# Tuning a minibinder against endoribonuclease YbeY

The starting design is a 73-residue minibinder that lays two helices and a C-terminal tail across its target, endoribonuclease YbeY from Eubacteriales.

Target sequence: MRIDCVDENGRLQEAAFTKILEAASEVFRQEFDLPAEEEERLEVSLTITDEETIRQINREYRDIDRVTDVLSFPQYESAEAVAEELKSLDEEISVLLGDVVICYKRACEQAMEYGNTEERELTYLFVHSMMHLLGYDHMEEEEKKVMRLHEENVMSAVDLRRE

Starting binder: MKLFNNPFEDRQLKRLLRRIKKTLERIEKLIEEGEDDSEEKIIKALEFIERMIIRFYFVANGLLLVKSDDFSQ

The two are predicted to dock like this:
Amino acid sequence: MRIDCVDENGRLQEAAFTKILEAASEVFRQEFDLPAEEEERLEVSLTITDEETIRQINREYRDIDRVTDVLSFPQYESAEAVAEELKSLDEEISVLLGDVVICYKRACEQAMEYGNTEERELTYLFVHSMMHLLGYDHMEEEEKKVMRLHEENVMSAVDLRRE
Amino acid sequence: MKLFNNPFEDRQLKRLLRRIKKTLERIEKLIEEGEDDSEEKIIKALEFIERMIIRFYFVANGLLLVKSDDFSQ
Repeated sequence: MRIDCVDENGRLQEAAFTKILEAASEVFRQEFDLPAEEEERLEVSLTITDEETIRQINREYRDIDRVTDVLSFPQYESAEAVAEELKSLDEEISVLLGDVVICYKRACEQAMEYGNTEERELTYLFVHSMMHLLGYDHMEEEEKKVMRLHEENVMSAVDLRRE
Repeated sequence: MKLFNNPFEDRQLKRLLRRIKKTLERIEKLIEEGEDDSEEKIIKALEFIERMIIRFYFVANGLLLVKSDDFSQ
């Protein structure tokens, strides 16, 4: 799928973005029952930003004046809802799944804490956010297990792919 | 247009506006083509524009649904 990426502080390395693109393609393959040509009709907005900016966004939308690692702004209730909209629209019209905002520094700190590469952690936060955009949540224990399974399926497939 | 609070919202509003404009341009093309299924496609595209206008109001008022990843592991 298409990623409209804004890297506000120029921190995102090309290798990390390439892995994020691979993960987005894998999310399409695993989460959507659509022909391969429909992938380019799906778009997601990705913003890589700093601590102050994500804190301001968090305060505005959640009334929480704290830095966080990722914020997700979904537009659809499920991958099924996305597919229904695409099928109803003319083939030249694309859809925006929503917006993903990642704090680069928090992602790097978490990578260090967990013993992951920055690429792995940034990709995980993106995939986790994509699951939110597709209507998964983790408010209850059963939901958390389902969401984690879908995340792990994507991450496993990306880790196994040759560059 | 009166821009709002921060650069993130400005980009969201501009993106929505560009998508509405592009969808309107596609509707014009469908009218010119005049095929049997063009009317249905035009109606669906207009409904899509309506949803984007509603989202525009939500962004402008800071009312978007947001999900937080307090623990992403």

All structures and outcomes here are computational predictions, untested by experiment.

On binder helix 1, Phe8 sits against target Ile57, Phe73 and Val101, while Arg11, Arg15, Arg19 and Arg26 pair with acidic target residues. Helix 2 sets Phe48 against target Glu85, Leu89, Ile93 and Val95. In the tail, Leu64 and Val66 cover target Tyr61 and Phe73, and Lys67 and Asp70 form salt bridges with target Asp137 and Arg62, respectively.

Residues belong to the binder unless marked as the target's.

## 1. F8L+R55F

F8L+R55F performs about as well in silico as the starting design, which remains the current lead. Leu8 keeps the hydrophobic contacts of Phe8 but no longer reaches target Asp99. Phe55 stays against target Gln75, giving up the arginine's salt bridge to target Asp99.

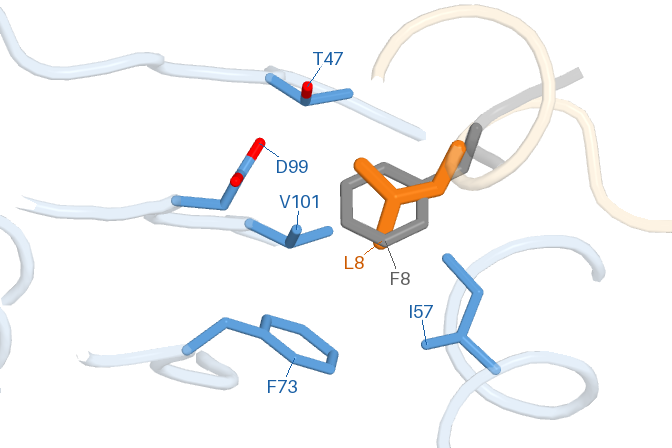
F8L beside target Ile57, Phe73 and Val101, with the old side chain gray, the new one orange and target residues blue. Throughout, dashed lines are the polar contacts of just the one model drawn; the text follows the consensus of the predictions, so the two can differ.

## 2. K44Y+A45I

K44Y+A45I makes no real difference to predicted binding and is not kept. Tyr44 rests on target Ser88 as lysine did, and Ile45 reaches target Ile93 more fully than alanine. Nearby, Leu30 and Lys41 lose their packing against target Asp90, possibly offsetting that gain.

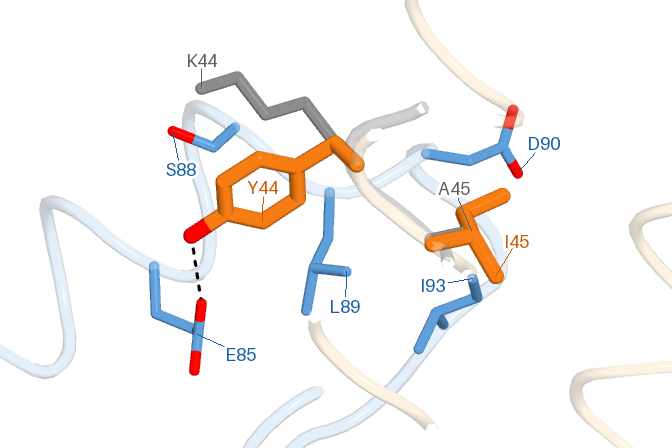
K44Y+A45I with target Ser88, Leu89, Asp90 and Ile93.

## 3. N5S+R26A

N5S+R26A is a poorer predicted binder than the current lead. Ser5 loses the N-terminal asparagine's hydrogen bond to target Glu60. Ala26 still touches target Ile93 but gives up both packing and salt bridges with target Asp90 and Glu92. Either mutation could be responsible.

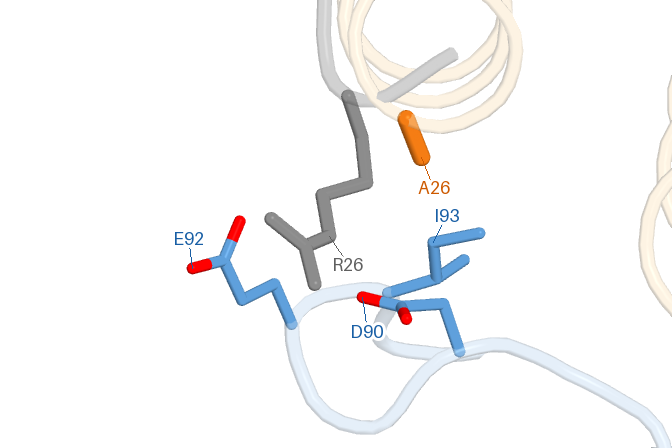
R26A with target Asp90, Glu92 and Ile93.

## 4. A45E+K67Y

A45E+K67Y underperforms in silico by a wide margin. Tyr67 preserves the backbone hydrogen bond with target Ser72 but cannot replace lysine's salt bridge to target Asp137. Glu45 brings a charge close to the hydrophobic target Leu89 and Ile93 while making little contact. Both are plausible costs, and this variant cannot separate them.

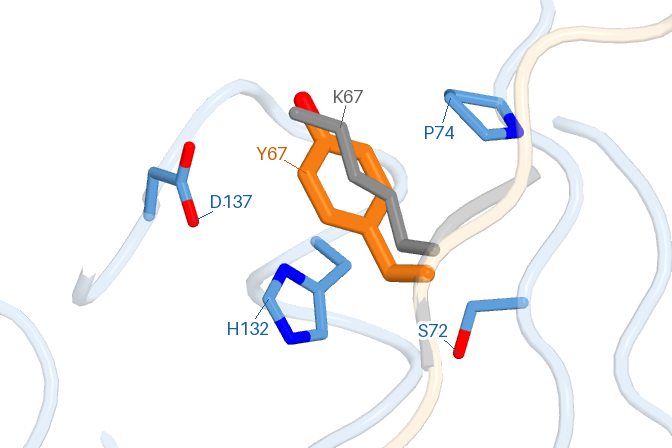
K67Y among target Ser72, Pro74, His132 and Asp137.

## 5. K2A+Q12M

K2A+Q12M is a better predicted binder and becomes the current lead. Position 2 has no lasting contact with the target in either form. On helix 1, Met12 lies against target Asp99 without the glutamine's hydrogen bond, and Arg55 loses its salt bridge to that same aspartate. These contacts do not explain the improvement.

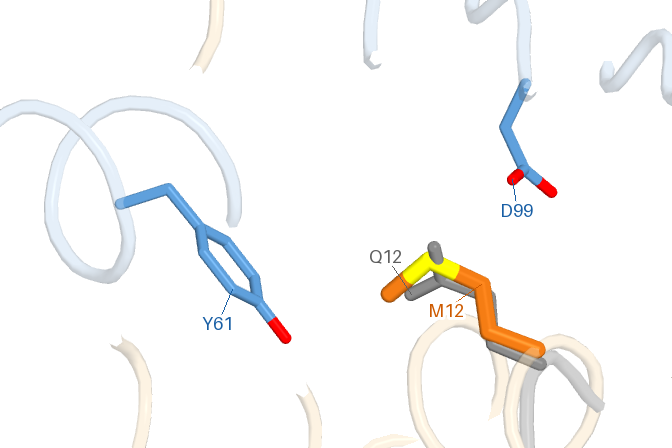
Q12M near target Tyr61 and Asp99.

## 6. R19H+S68P

With R19H+S68P, predicted binding is level with the current lead, which stays. His19 replaces the salt bridge to target Glu43 with a hydrogen bond and touches target Val95 and Leu96. In the tail, Pro68 trades serine's hydrogen bonds for contact with target Tyr61 and Phe73. The binder also shifts on the target.

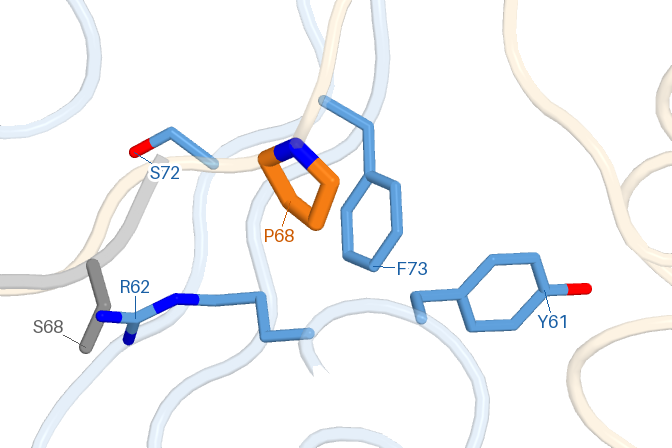
S68P with target Tyr61, Arg62 and Phe73, the old binder superimposed on the new pose.

## 7. R18M+R26I

R18M+R26I ties in silico and is set aside. Arg18 only grazes target Asp4, so Met18 has little to lose. Ile26 forfeits the salt bridges but still covers target Asp90, Glu92 and Ile93, while Lys29 pairs with target Glu92. Alongside variant 3, this suggests that bulk may matter more than charge at position 26.

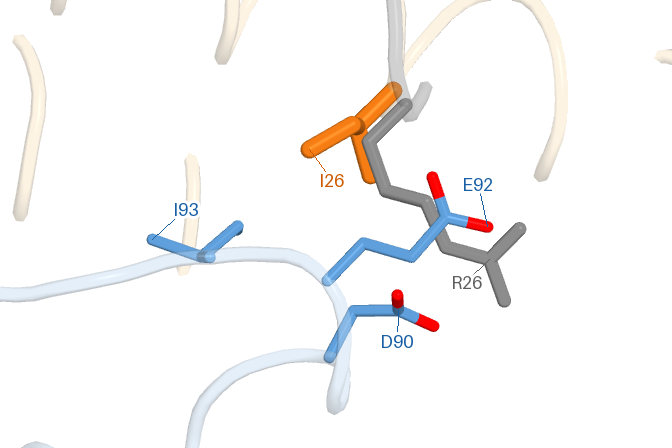
R26I against target Asp90, Glu92 and Ile93.

## 8. F8L+F48H

F8L+F48H outperforms the current lead in silico, and both mutations carry forward. His48 stays against target Glu85, Leu89 and Val95 and adds hydrogen bonds to target Glu85 and the backbone of target Ser94. A polar ring plausibly suits this partly hydrophobic, partly polar surface. Leu8 keeps target Ile57 and Val101, exchanging target Phe73 and Asp99 for Thr47.

F8L also appears in the neutral variant 1, which hints at a role for His48, but the different background and partner mutation leave the credit unsettled.

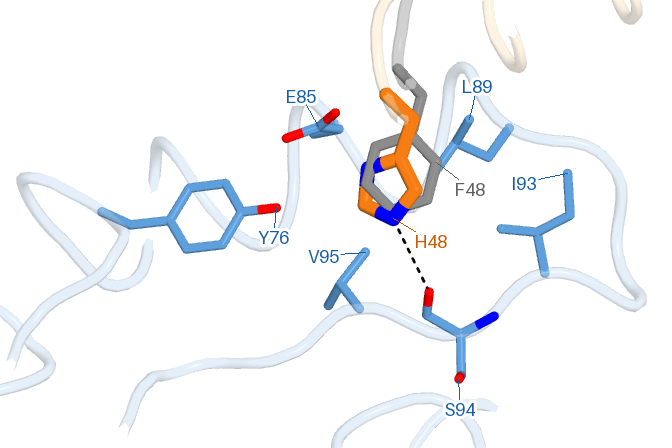
F48H among target Glu85, Leu89, Ser94 and Val95.

## 9. K44N+D69K

K44N+D69K leaves predicted binding about the same and is not adopted. Asn44 adds a hydrogen bond to the backbone of target Ser88. Binder Asp69 sits near the like-charged target Asp69, and lysine turns that pairing into a salt bridge while also reaching target Leu125. The contacts look more favorable, yet no benefit follows.

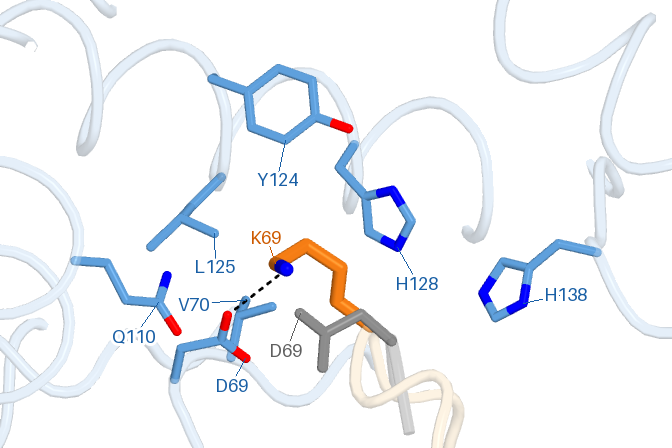
Binder D69K with target Asp69, Leu125 and His128.

## 10. L63R+L64F

L63R+L64F gives a poorer predicted binder. Position 63 remains at the fringe of target Tyr61. Phe64 keeps target Tyr61 and Phe73 and extends to target Pro74, but Leu65 and Arg55 lose their contacts with that proline. The larger ring may displace its neighbors, although the new charge at 63 could also contribute.

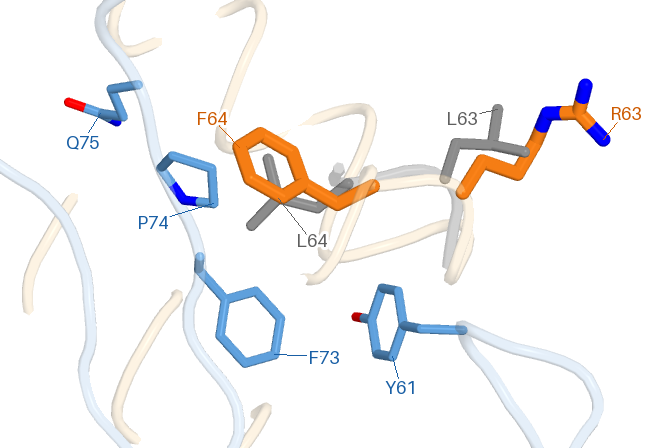
L63R+L64F with target Tyr61, Phe73 and Pro74.

## 11. R19H+D69K

R19H+D69K matches the current lead in silico without replacing it. His19 again hydrogen-bonds to target Glu43 in place of a salt bridge, and Lys69 again pairs with target Asp69. Each mutation has now been tolerated with two different partners.

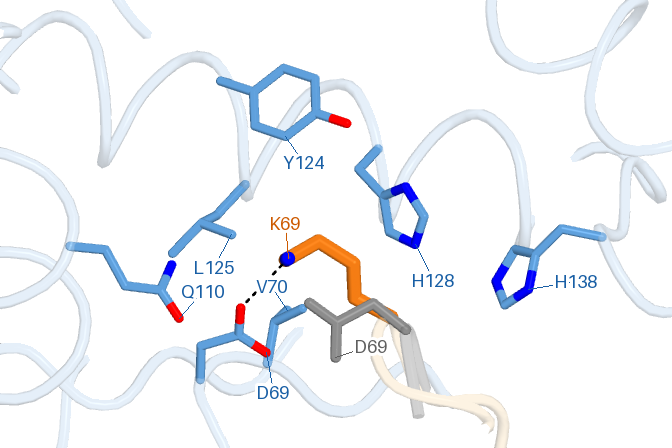
Binder D69K near target Asp69, Tyr124, Leu125 and His128.

## 12. N6E+L64V

N6E+L64V is neither a better nor a poorer predicted binder, so the current lead stands. Glu6 gives up the asparagine's contact with target Ile57. Val64 still meets target Tyr61 and Phe73, suggesting that a smaller aliphatic side chain is enough there.

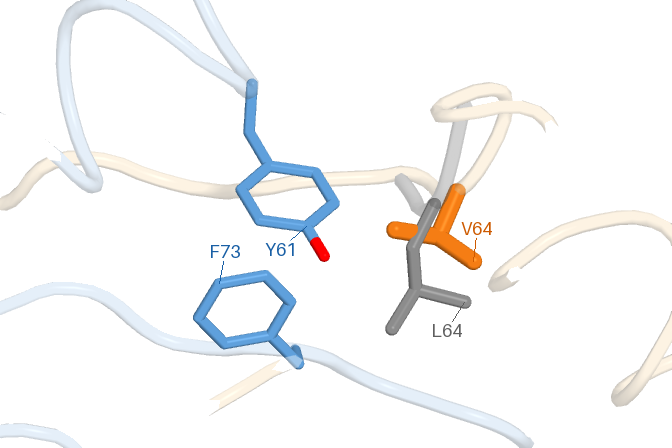
L64V against target Tyr61 and Phe73.

## 13. R51G+F71A

Predicted binding holds steady with R51G+F71A, which is not carried forward. Gly51 loses the arginine's salt bridge to target Glu85 and nearly all its packing around target Gln75 and Tyr76. Ala71 settles against target Tyr124 and His128, whereas phenylalanine has no stable partner. That contact and new salt bridges from Arg15 and Lys41 may compensate.

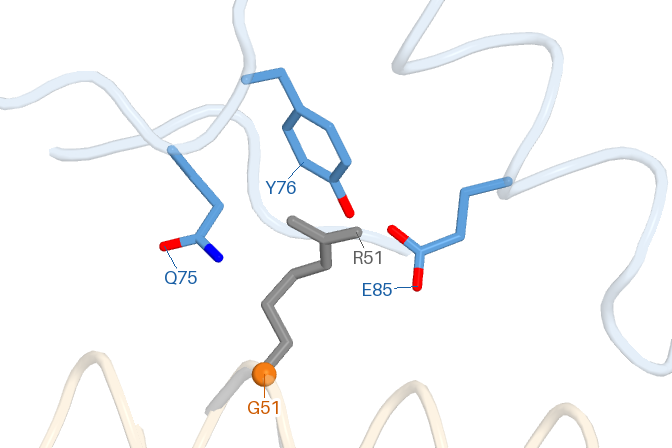
R51G with target Gln75, Tyr76 and Glu85.

## 14. G62L+D70W

G62L+D70W underperforms the current lead in silico. Trp70 loses the salt bridge to target Arg62 and only brushes target Arg59, Leu62 finds no consistent contact, and the binder's placement changes. The cost may come from the lost charge pair, or from removing a flexible glycine at the start of the tail.

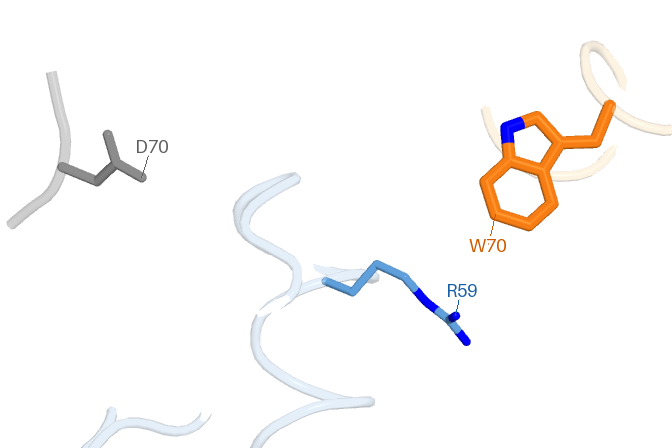
D70W near target Arg59, the old binder superimposed on the new pose.

## 15. T23I+S68Y

T23I+S68Y is a comparable predicted binder, leaving the current lead in place. Ile23 makes fuller hydrophobic contact with target Ile93. Tyr68 stays against target Arg62, but the hydrogen bonds from position 68 to target Arg62, His132 and His138 disappear. Gain and loss may cancel.

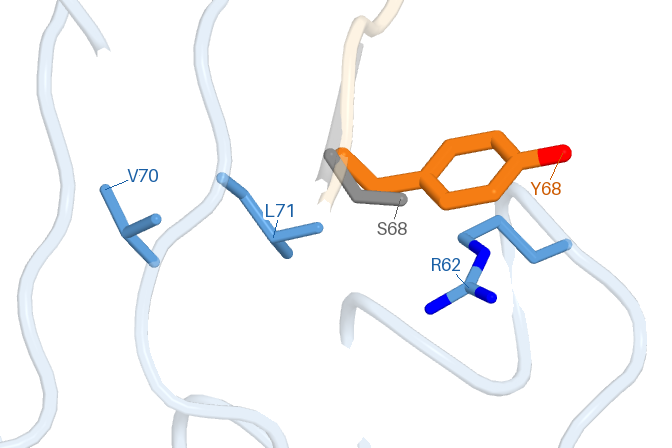
S68Y with target Arg62, Val70 and Leu71.

## 16. L30S+V66E

L30S+V66E comes out as a poorer predicted binder. Ser30 no longer reaches target Asp90. Glu66 remains beside target Tyr61 and Phe73 but loses valine's contacts with target Arg62 and Leu71. Putting a carboxylate on this largely hydrophobic patch is probably costly, though L30S may share the blame.

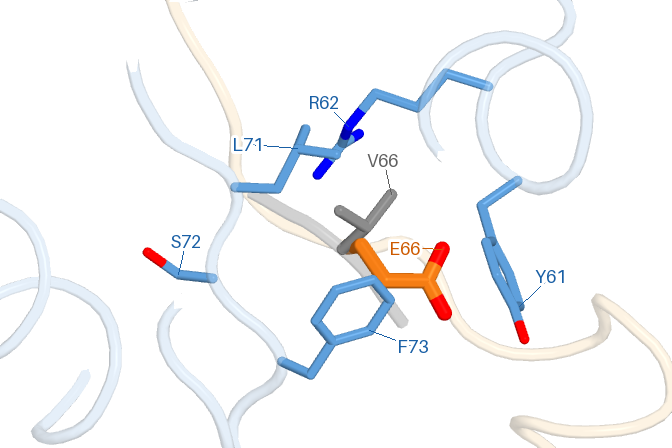
V66E among target Tyr61, Arg62, Leu71 and Phe73.

## 17. V59I+L63M

V59I+L63M performs on a par with the current lead in silico and is not kept. Position 59 hydrogen-bonds to target Tyr61 through its backbone, which isoleucine preserves. Met63, like leucine, only skims that tyrosine.

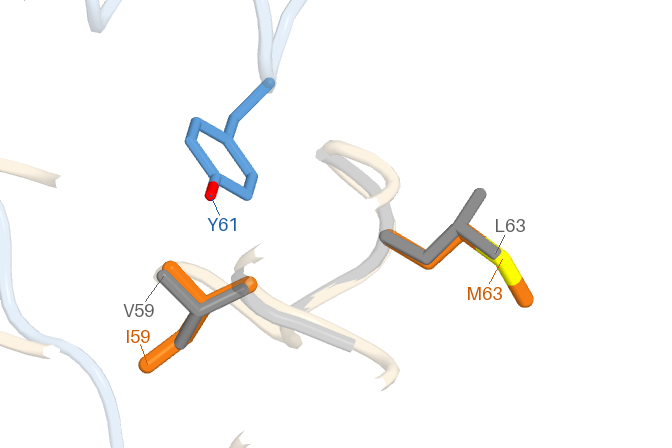
V59I+L63M beside target Tyr61.

## The final design and what the predictions favor

The best design overall is variant 8, which carries K2A+F8L+Q12M+F48H. It is a better predicted binder than the start, and its interface is modelled with confidence.

Final binder: MALFNNPLEDRMLKRLLRRIKKTLERIEKLIEEGEDDSEEKIIKALEHIERMIIRFYFVANGLLLVKSDDFSQ

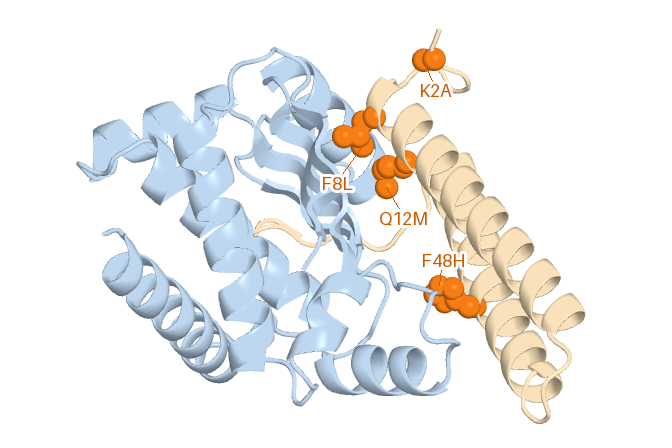
The final complex, with the target pale blue, the binder pale orange and side chains that differ from the start as orange spheres.

Along helix 1, the predictions favor a hydrophobic residue at position 8 against target Ile57 and Val101, with arginines at 11, 15 and 18 facing target Glu8 and Asp4. Position 19 accepts arginine or histidine, and position 26 appears to need enough bulk to cover the target loop around Asp90 to Ile93. Methionine at 12 and a hydrogen-bonding histidine at 48 belong to the improved pairs, though neither is tested alone.

In the tail, the favored pattern is aliphatic side chains at 64 and 66 against target Tyr61 and Phe73, lysine at 67 for target Asp137, and aspartate at 70 for target Arg62. Positions 44, 51, 55, 68 and 69 look more forgiving, and an extra salt bridge does not guarantee better predicted binding.

Because the mutations come in pairs, the warnings are inferences. The predictions argue most strongly against combining an acid at 45 with the loss of Lys67. They also disfavor variants that trim position 26 to alanine, enlarge 64 to phenylalanine, put an acid at 66 or replace Asp70 with a bulky aromatic.